# Changes to an antibody Fv against a Flavobacterium lipocalin-like protein

The target is a lipocalin-like domain-containing protein from Flavobacterium branchiophilum.

Target sequence: MTFKNLFLIGLGMLFFSCTPSKPIEEAKINGYWEIQNVVLPDGSEKGYKVNESIDYFEIKNHKGFRKKVHPQLDGSYLVSDDFEDVKVIQQSGKSYLVYPKTKDTVKEEILQASEHFLVLKDAKGFEYQYNRQEPYSKK

Starting Fv, each chain numbered sequentially: VH: EVKLLESGGGLVQPGGSLKLSCAASGFTFSDSSMNWVRQAPGKGLEWIGEIDPSGTTINYTPSLKDKFIISRDNAKNTLYLQMIKVRSEDTALYYCVREEQEYSTFDSWGQGTLVTVSA VL: QAVVTQESALTTSPGETVTLTCRSSTGAVAMGHFANWVQEKPDHLFTGLIGGTSNRVPGVPARFSGSLIGDKAALTITGAQTEDEAIYFCALEGMSDTVFGGGTKLTVL

The predicted pose of the binder on its target:
């Protein structure tokens, strides 16, 4: 397998360039996420320092919630009562986070959900880039 | 205009099997979650289950699990309900229901297909 | 699985405001649940009214609204009309199942 791939890389790249984007793996959305960067619609970027709150997702069977949690010095999270119910939907081959109970629902396209990265794009074209945080105790 | 048309109902003997179909039109079927709901004579509504747009996530009312198999064919815009070893309690109108996903509304209902399990 | 409870019957008059409620046996209708309201008219004519707890289906009259009141989902008809006489079902949509209530027969006299 390995030695055959060395000679076919150039030709194989032509074939692989035609593959569609991978489907979003919903389970990868779950857990704790810290905002790192925002890409504005004009392509400019604004970086973020380690901030005071972390987003926590818990989703099963396309339904769940998103909460703000606040890391503490002892390694725990202070959990706020603020939450938003969320759904994961697919439309025209794209995956979205939607918030059905929120008036003027923010619809966020899920551009990436992986072991370390979550990338969401809102309807105004702002792209929010998150890094996964290691879980602390849920309090 | 959204249209949902159930078919495949009729008389069936206890212990028999029956497969219901729901033909969908007027929307992008492959983008929608679909549900089966039934109403026995003189009774209220009972949710049977749901299937997501891709057909990979299927949920059932727990007491009805293993009695029904929900499936879909997105190339044919068709939702299915396979009924297994039917009993007299399964006599009902069976409805195909679309869930609009952004706002979680059961916005479109078919007219129902009647299944009668003969005694 | 939860049992979903609705008033069995309510009576109102044209022009009055009436509120139907929807309660879960497992506690508050809150985090991770979406309430749906469906109207049944003769003969088995079902019309979706409200989903996502508060979102009106397009074309449904503005007098219908959905909300949470305390631990319950609620359907409010502001200025009821004679054509609103029907059976109203709620459904509580959770992460892995949906449960319908028994329905409320609304009479408008």
């Amino acid at each position: 397998m390995t030695f055959k791939n060395l000679f076919l890389i150039g030709l194989g790249m032509l074939f692989f360039s035609c593959t569609p984007s991978k489907p979003i793996e919903e389970a990868k959305i779950n857990g704790y996420w810290e905002i790192q960067n925002v890409v504005l619609p004009d392509g400019s970027e604004k970086g973020y320092k380690v901030n005071e709150s972390i987003d926590y997702f818990e989703i099963k069977n396309h339904k769940g919630f998103r909460k703000k949690v606040h890391p503490q010095l002892d390694g725990s999270y202070l959990v706020s009562d603020d939450f938003e119910d969320v759904k994961v939907i697919q439309q025209s081959g794209k995956s979205y986070l939607v918030y059905p109970k929120t008036k003027d629902t923010v619809k966020e396209e899920i551009l990436q959900a992986s072991e370390h990265f979550l990338v969401l794009k809102d309807a105004k074209g702002f792209e929010y880039q998150y890094n996964r945080q290691e879980p602390y105790s849920k309090k | 205009e959204v249209k949902l048309l159930e078919s495949g109902g009729g008389l069936v003997q206890p212990g028999g099997s029956l497969k219901l179909s729901c033909a969908a039109s007027g929307f992008t079927f492959s983008d929608s979650s679909m549900n089966w709901v039934r109403q026995a004579p003189g009774k209220g509504l009972e949710w049977i289950g749901e299937i997501d747009p891709s057909g990979t996530t299927i949920n059932y009312t727990p007491s009805l699990k293993d009695k029904f198999i929900i499936s879909r064919d997105n190339a044919k815009n068709t939702l299915y309900l396979q009924m297994i070893k039917v009993r007299s309690e399964d006599t009902a109108l069976y409805y195909c229901v679309r869930e609009e996903q952004e706002y979680s509304t059961f916005d479109s209902w078919g007219q129902g297909t009647l299944v009668t399990v003969s005694a | 699985q939860a049992v979903v409870t609705q008033e069995s019957a309510l009576t109102t008059s044209p022009g009055e405001t009436v509120t139907l409620t929807c309660r879960s046996s497992t506690g508050a209708v809150a985090m991770g649940h979406f309430a749906n309201w469906v109207q049944e008219k003769p003969d088995h004519l079902f019309t979706g009214l409200i989903g996502g707890t508060s979102n009106r289906v397009p074309g449904v009259p503005a007098r219908f609204s959905g909300s949470l009141i305390g631990d319950k989902a609620a359907l409010t008809i502001t200025g009821a009309q004679t054509e609103d006489e029907a059976i109203y079902f709620c459904a509580l949509e959770g992460m892995s199942d949906t449960v319908f209530g028994g329905g409320t027969k609304l009479t408008v006299l």

All structures and outcomes here are computed predictions, and none has been checked at the bench.

## Step 1: heavy S to I at position 54

Changing heavy S54 to I leaves predicted affinity about where it was. In CDR-H2 the serine has no stable partner, while isoleucine reaches target Q90. The added contact brings no evident benefit, so the starting sequence remains the working design.

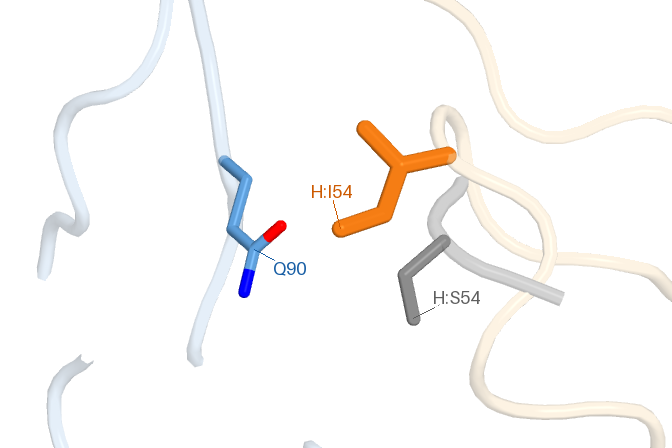
Heavy S to I at position 54 near target Q90, with the old side chain gray, the new one orange and target residues blue. These views use one predicted model apiece and draw its polar contacts as dashes; a bond that most other predictions lack is treated as absent in the text.

## Step 2: light S to D at position 96

Replacing light S96 with D is a predicted gain. This CDR-L3 serine only grazes target N61, whereas aspartate forms a salt bridge with target K60. Pairing with that positive charge is the likely benefit, and D96 joins the working design.

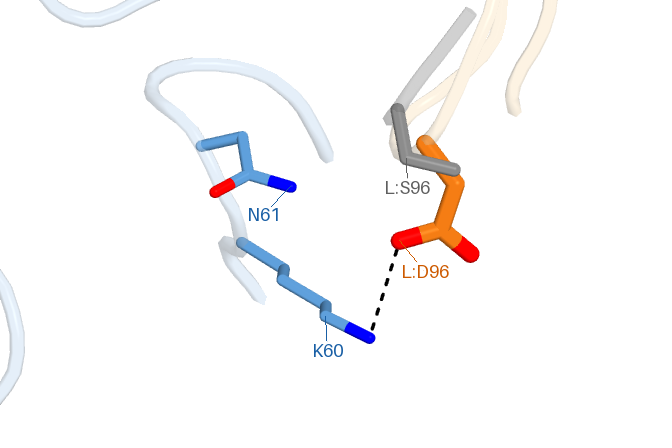
Light S to D at position 96, with target K60 and N61.

## Step 3: heavy N to Y at position 59

With Y in place of heavy N59, the design ranks lower. The CDR-H2 asparagine just brushes target N61, and tyrosine lies against both N61 and H62. Around it, heavy D52 loses target H62, and heavy E50 trades its salt bridge with target K63 for a hydrogen bond to H62. Light F34 picks up target K63 and V86, but the bulky tyrosine seems to disturb a more valuable polar network. N59 stays.

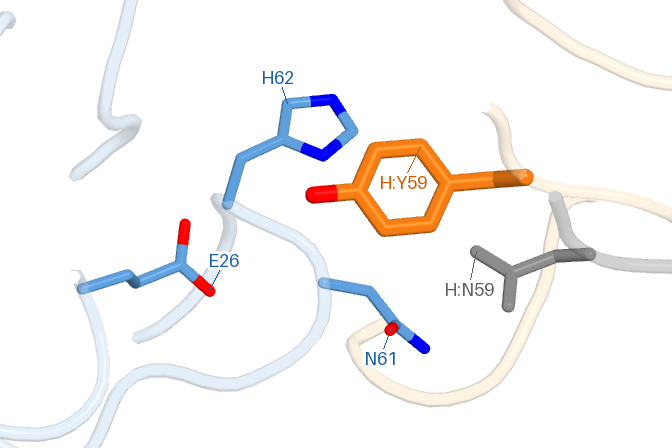
Heavy N to Y at position 59, with target E26, N61 and H62.

## Step 4: light A to I at position 30

Predicted affinity falls sharply when light A30 becomes I. The alanine, in CDR-L1, hydrogen-bonds through its backbone to target K101. The variant cannot be placed reliably on the target, so its contacts are unknown. A larger, branched side chain may not fit this part of the loop. The working design keeps alanine.

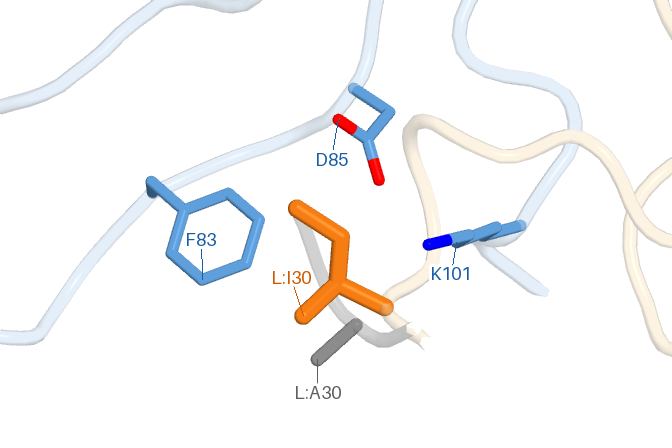
Light A to I at position 30, overlaid on the earlier design's pose, with target F83, D85 and K101.

## Step 5: light M to S at position 31

Swapping light M31 for S is predicted to diminish binding. Methionine extends from CDR-L1 to the rings of target F65 and F83, and serine retains only F83. A small polar group may be a poor match for that aromatic patch, although the lost contact need not be the cause. The change is dropped.

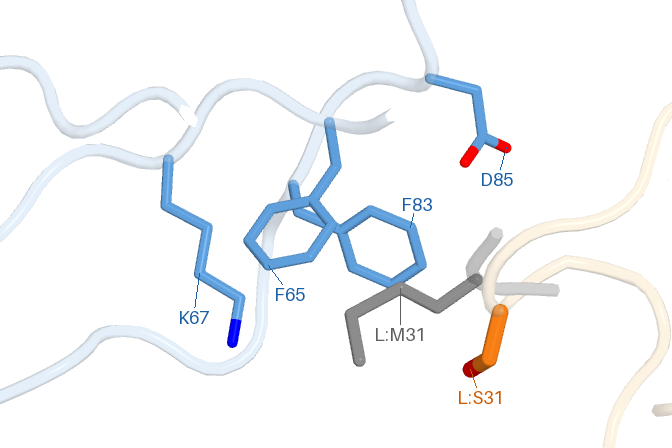
Light M to S at position 31, with target F65, K67, F83 and D85.

## Step 6: light D to N at position 96

Turning light D96 into N gives a predicted loss. The salt bridge to target K60 gives way to a hydrogen bond with target N61. Asparagine is nearly the same shape as aspartate but neutral, which points to charge as the useful property here. D96 is retained.

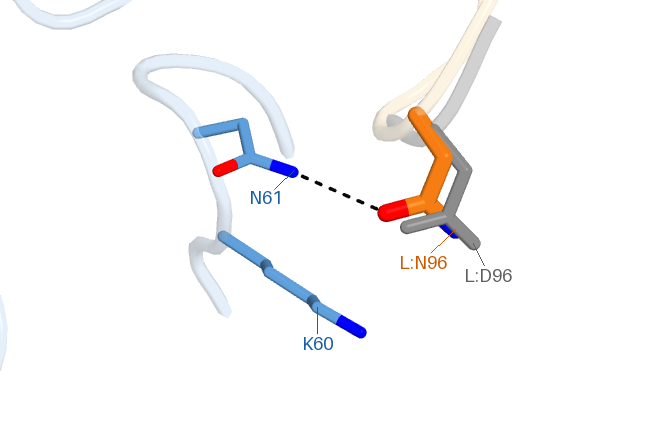
Light D to N at position 96, with target K60 and N61.

## Step 7: heavy E to W at position 99, light F to R at position 34, light M to Y at position 95

Introducing heavy W99, light R34 and light Y95 together produces a large predicted loss. Beforehand, heavy E99 in CDR-H3 pairs with target K87, light F34 sits against target D85, K87, P100 and K101, and light M95 lies along target K60, K63 and G64. No trustworthy pose emerges for the variant. Removing an acid and adding arginine near lysines could both be unfavorable, but the effects cannot be separated. All three changes are discarded.

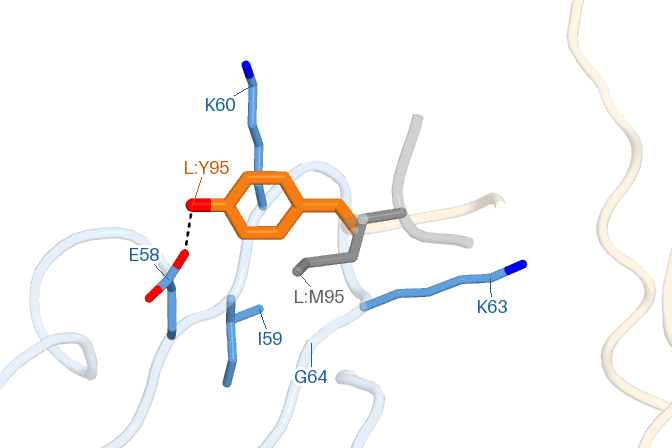
Light M to Y at position 95, with target E58, I59, K60, K63 and G64.

## Step 8: heavy N to M at position 59

Substituting M for heavy N59 is predicted to boost binding. A glancing contact with target N61 becomes proper packing, though light E93 no longer rests against target K63. Unlike tyrosine, the slender, flexible methionine apparently fills this space without displacing heavy E50 and D52 from their partners. M59 is carried forward.

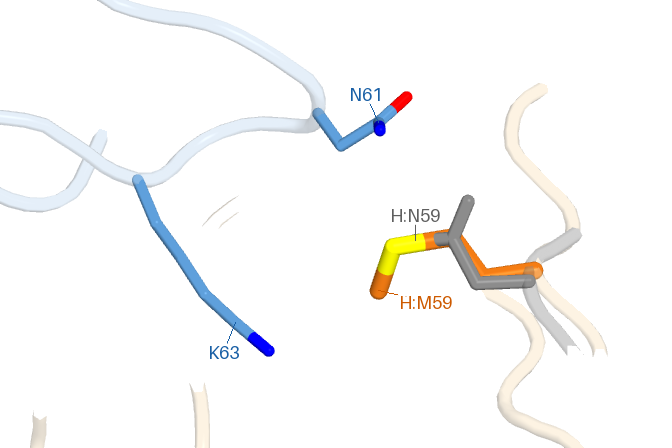
Heavy N to M at position 59, with target N61 and K63.

## Step 9: light M to Y at position 31

With light M31 changed to Y, the design ranks about level. Tyrosine keeps target F83 and loses F65, while light E93 settles back against target K63. Since serine also loses F65 and fares worse, that contact alone does not explain this position. The working design is unchanged.

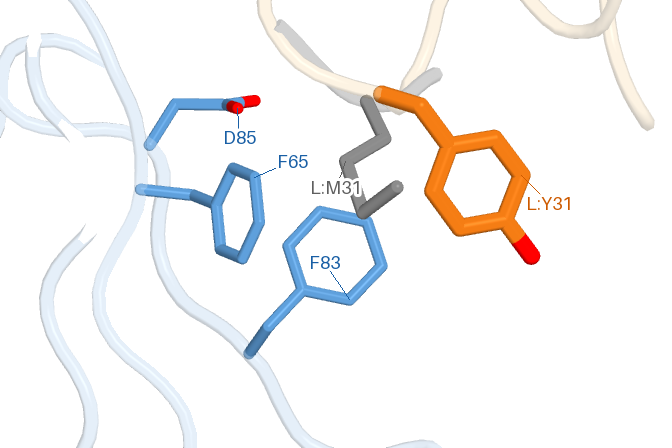
Light M to Y at position 31, with target F65, F83 and D85.

## Step 10: heavy Y to K at position 103, light M to G at position 31, light S to P at position 54

Combining heavy K103, light G31 and light P54 makes predicted affinity rise. In CDR-H3, a tyrosine that hardly reaches target P100 becomes a lysine hydrogen-bonded to target T105, and neighboring heavy E102 gains a hydrogen bond to target Q91. In CDR-L2, proline leans on target K101, where serine only skims target K101 and K103.

Light G31 gives up the aromatic patch for a backbone hydrogen bond to target D85, and light A30 loses its bond to target K101. This step cannot assign credit, and all three changes enter the working design.

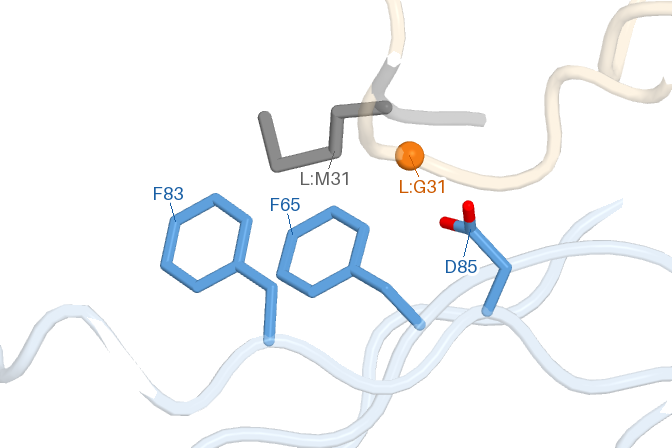
Light M to G at position 31, with target F65, F83 and D85.

## Step 11: heavy T to E at position 105

Exchanging heavy T105 for E makes no clear difference to predicted binding. Neither residue holds a contact with the target from this CDR-H3 position. An extra acid probably needs a partner within reach, even at a lysine-rich site. Threonine stays.

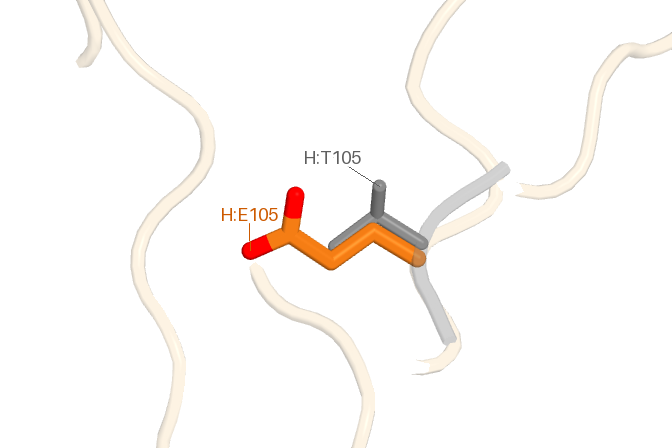
Heavy T to E at position 105, with no target residue close enough to draw.

## Step 12: light H to F at position 33

Predicted affinity holds steady when light H33 becomes F. Both residues bond to target K101 through the backbone, which may explain why the ring's identity matters little. Light A30 regains its bond to K101 as light G31 loses its bond to target D85. The change is not adopted.

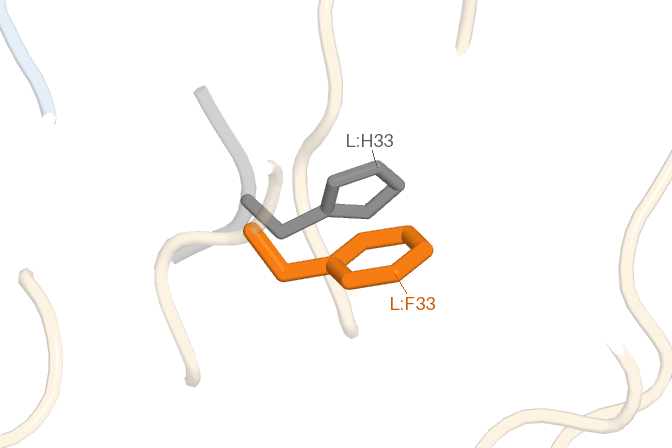
Light H to F at position 33, with no target residue close enough to draw.

## Step 13: light F to L at position 34

Light F34 changed to L ranks alongside the working design. Leucine covers the same target residues, D85, K87, P100 and K101, and the backbone bonds of light A30 and G31 switch as in step 12. Hydrophobic bulk seems sufficient here without an aromatic ring. F34 remains.

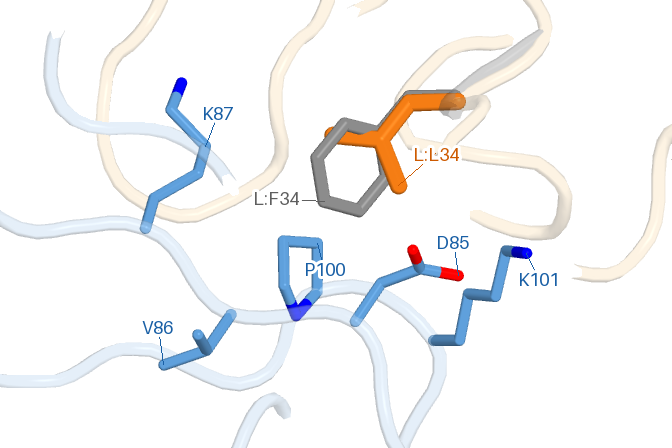
Light F to L at position 34, with target D85, V86, K87, P100 and K101.

## Step 14: light G to V at position 31, T to H at position 53 and D to Q at position 96

The variant carrying light V31, H53 and Q96 ranks lower. Valine touches target F83 in place of glycine's bond to D85, and histidine lies against target K101 as threonine does. Glutamine loses the salt bridge and only skirts target K60 and N61. Light A30 recovers its K101 bond and light E93 gains a salt bridge to target K87, apparently without compensating. Step 6 makes the missing charge at 96 a plausible cause, though it is not isolated here. None of the changes is kept.

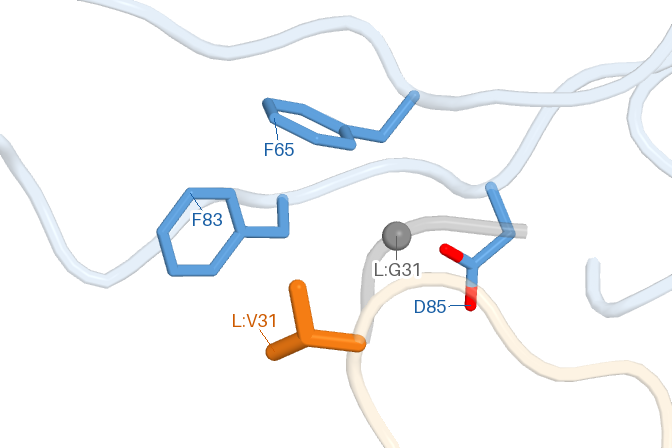
Light G to V at position 31, with target F65, F83 and D85.

## Step 15: light G to M at position 31

Returning light G31 to M leaves predicted binding essentially unchanged. The backbone bond to target D85 is traded for packing against F65, K67 and F83, and light A30 again bonds to target K101. This suggests that the gain in step 10 comes from heavy K103, light P54 or both. The working design keeps glycine.

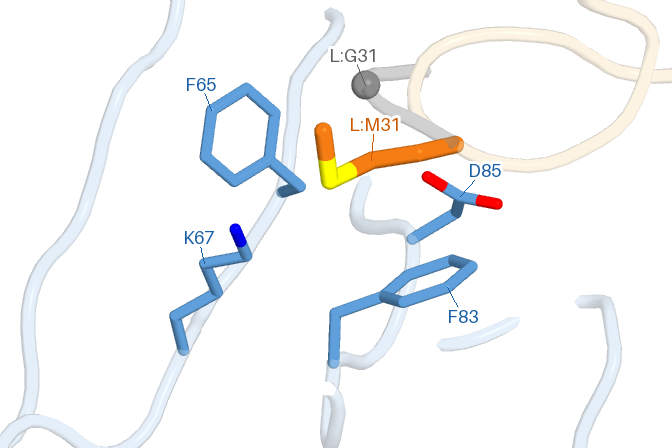
Light G to M at position 31, with target F65, K67, F83 and D85.

## Step 16: heavy T to S at position 57, heavy E to I at position 102, light N to H at position 55

With heavy S57, heavy I102 and light H55 together, predicted affinity falls steeply. Serine loses threonine's close fit against target N61 and H62, along with the hydrogen bond to H62. Isoleucine meets target T105 but forfeits glutamate's salt bridge to K107 and hydrogen bond to Q91. Histidine preserves the bond to the target P100 backbone, and light F34 adds contact with target K63. The lost heavy-chain polar contacts are the likeliest cause, though no single change can be blamed. All three are set aside.

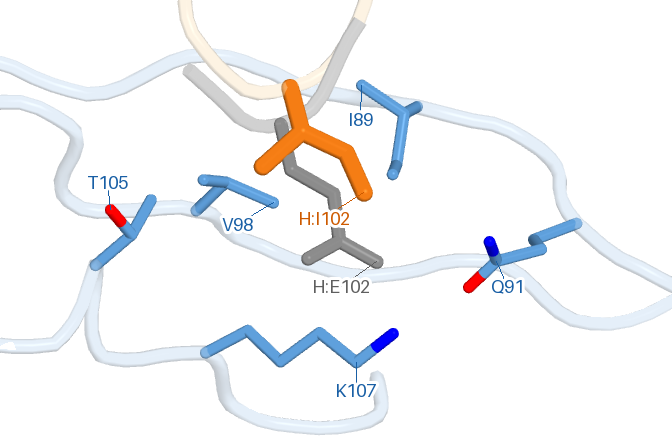
Heavy E to I at position 102, with target I89, Q91, V98, T105 and K107.

## The final design and what the predictions favor

The best design is the one from step 10, which ranks far higher than the start and has a confidently predicted interface. It carries heavy M59 and K103 with light G31, P54 and D96.

Final sequence: VH: EVKLLESGGGLVQPGGSLKLSCAASGFTFSDSSMNWVRQAPGKGLEWIGEIDPSGTTIMYTPSLKDKFIISRDNAKNTLYLQMIKVRSEDTALYYCVREEQEKSTFDSWGQGTLVTVSA VL: QAVVTQESALTTSPGETVTLTCRSSTGAVAGGHFANWVQEKPDHLFTGLIGGTPNRVPGVPARFSGSLIGDKAALTITGAQTEDEAIYFCALEGMDDTVFGGGTKLTVL

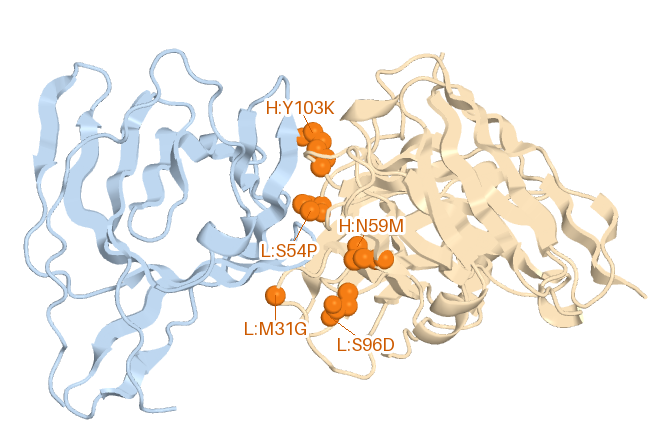
The final complex, with the target pale blue, the binder pale orange and side chains that differ from the start as orange spheres.

The predictions favor acids placed directly opposite the target's lysines. Light D96 against K60 is the best-supported case. Heavy E50 and light E93 pair with K63, heavy E99 with K87 and heavy E102 with K107, though none of these is changed alone.

Around target N61 and H62, the models prefer flexible methionine at heavy 59, with the hydrogen bonds of heavy D52 and T57 intact. Near target K101 they favor alanine at light 30 and accept F or L at light 34. Heavy K103 and light P54 are best kept together, and light 31 tolerates G, M or Y.

The things to avoid are isoleucine at light 30, serine at light 31, tyrosine at heavy 59 and neutral replacements for the salt-bridging acids.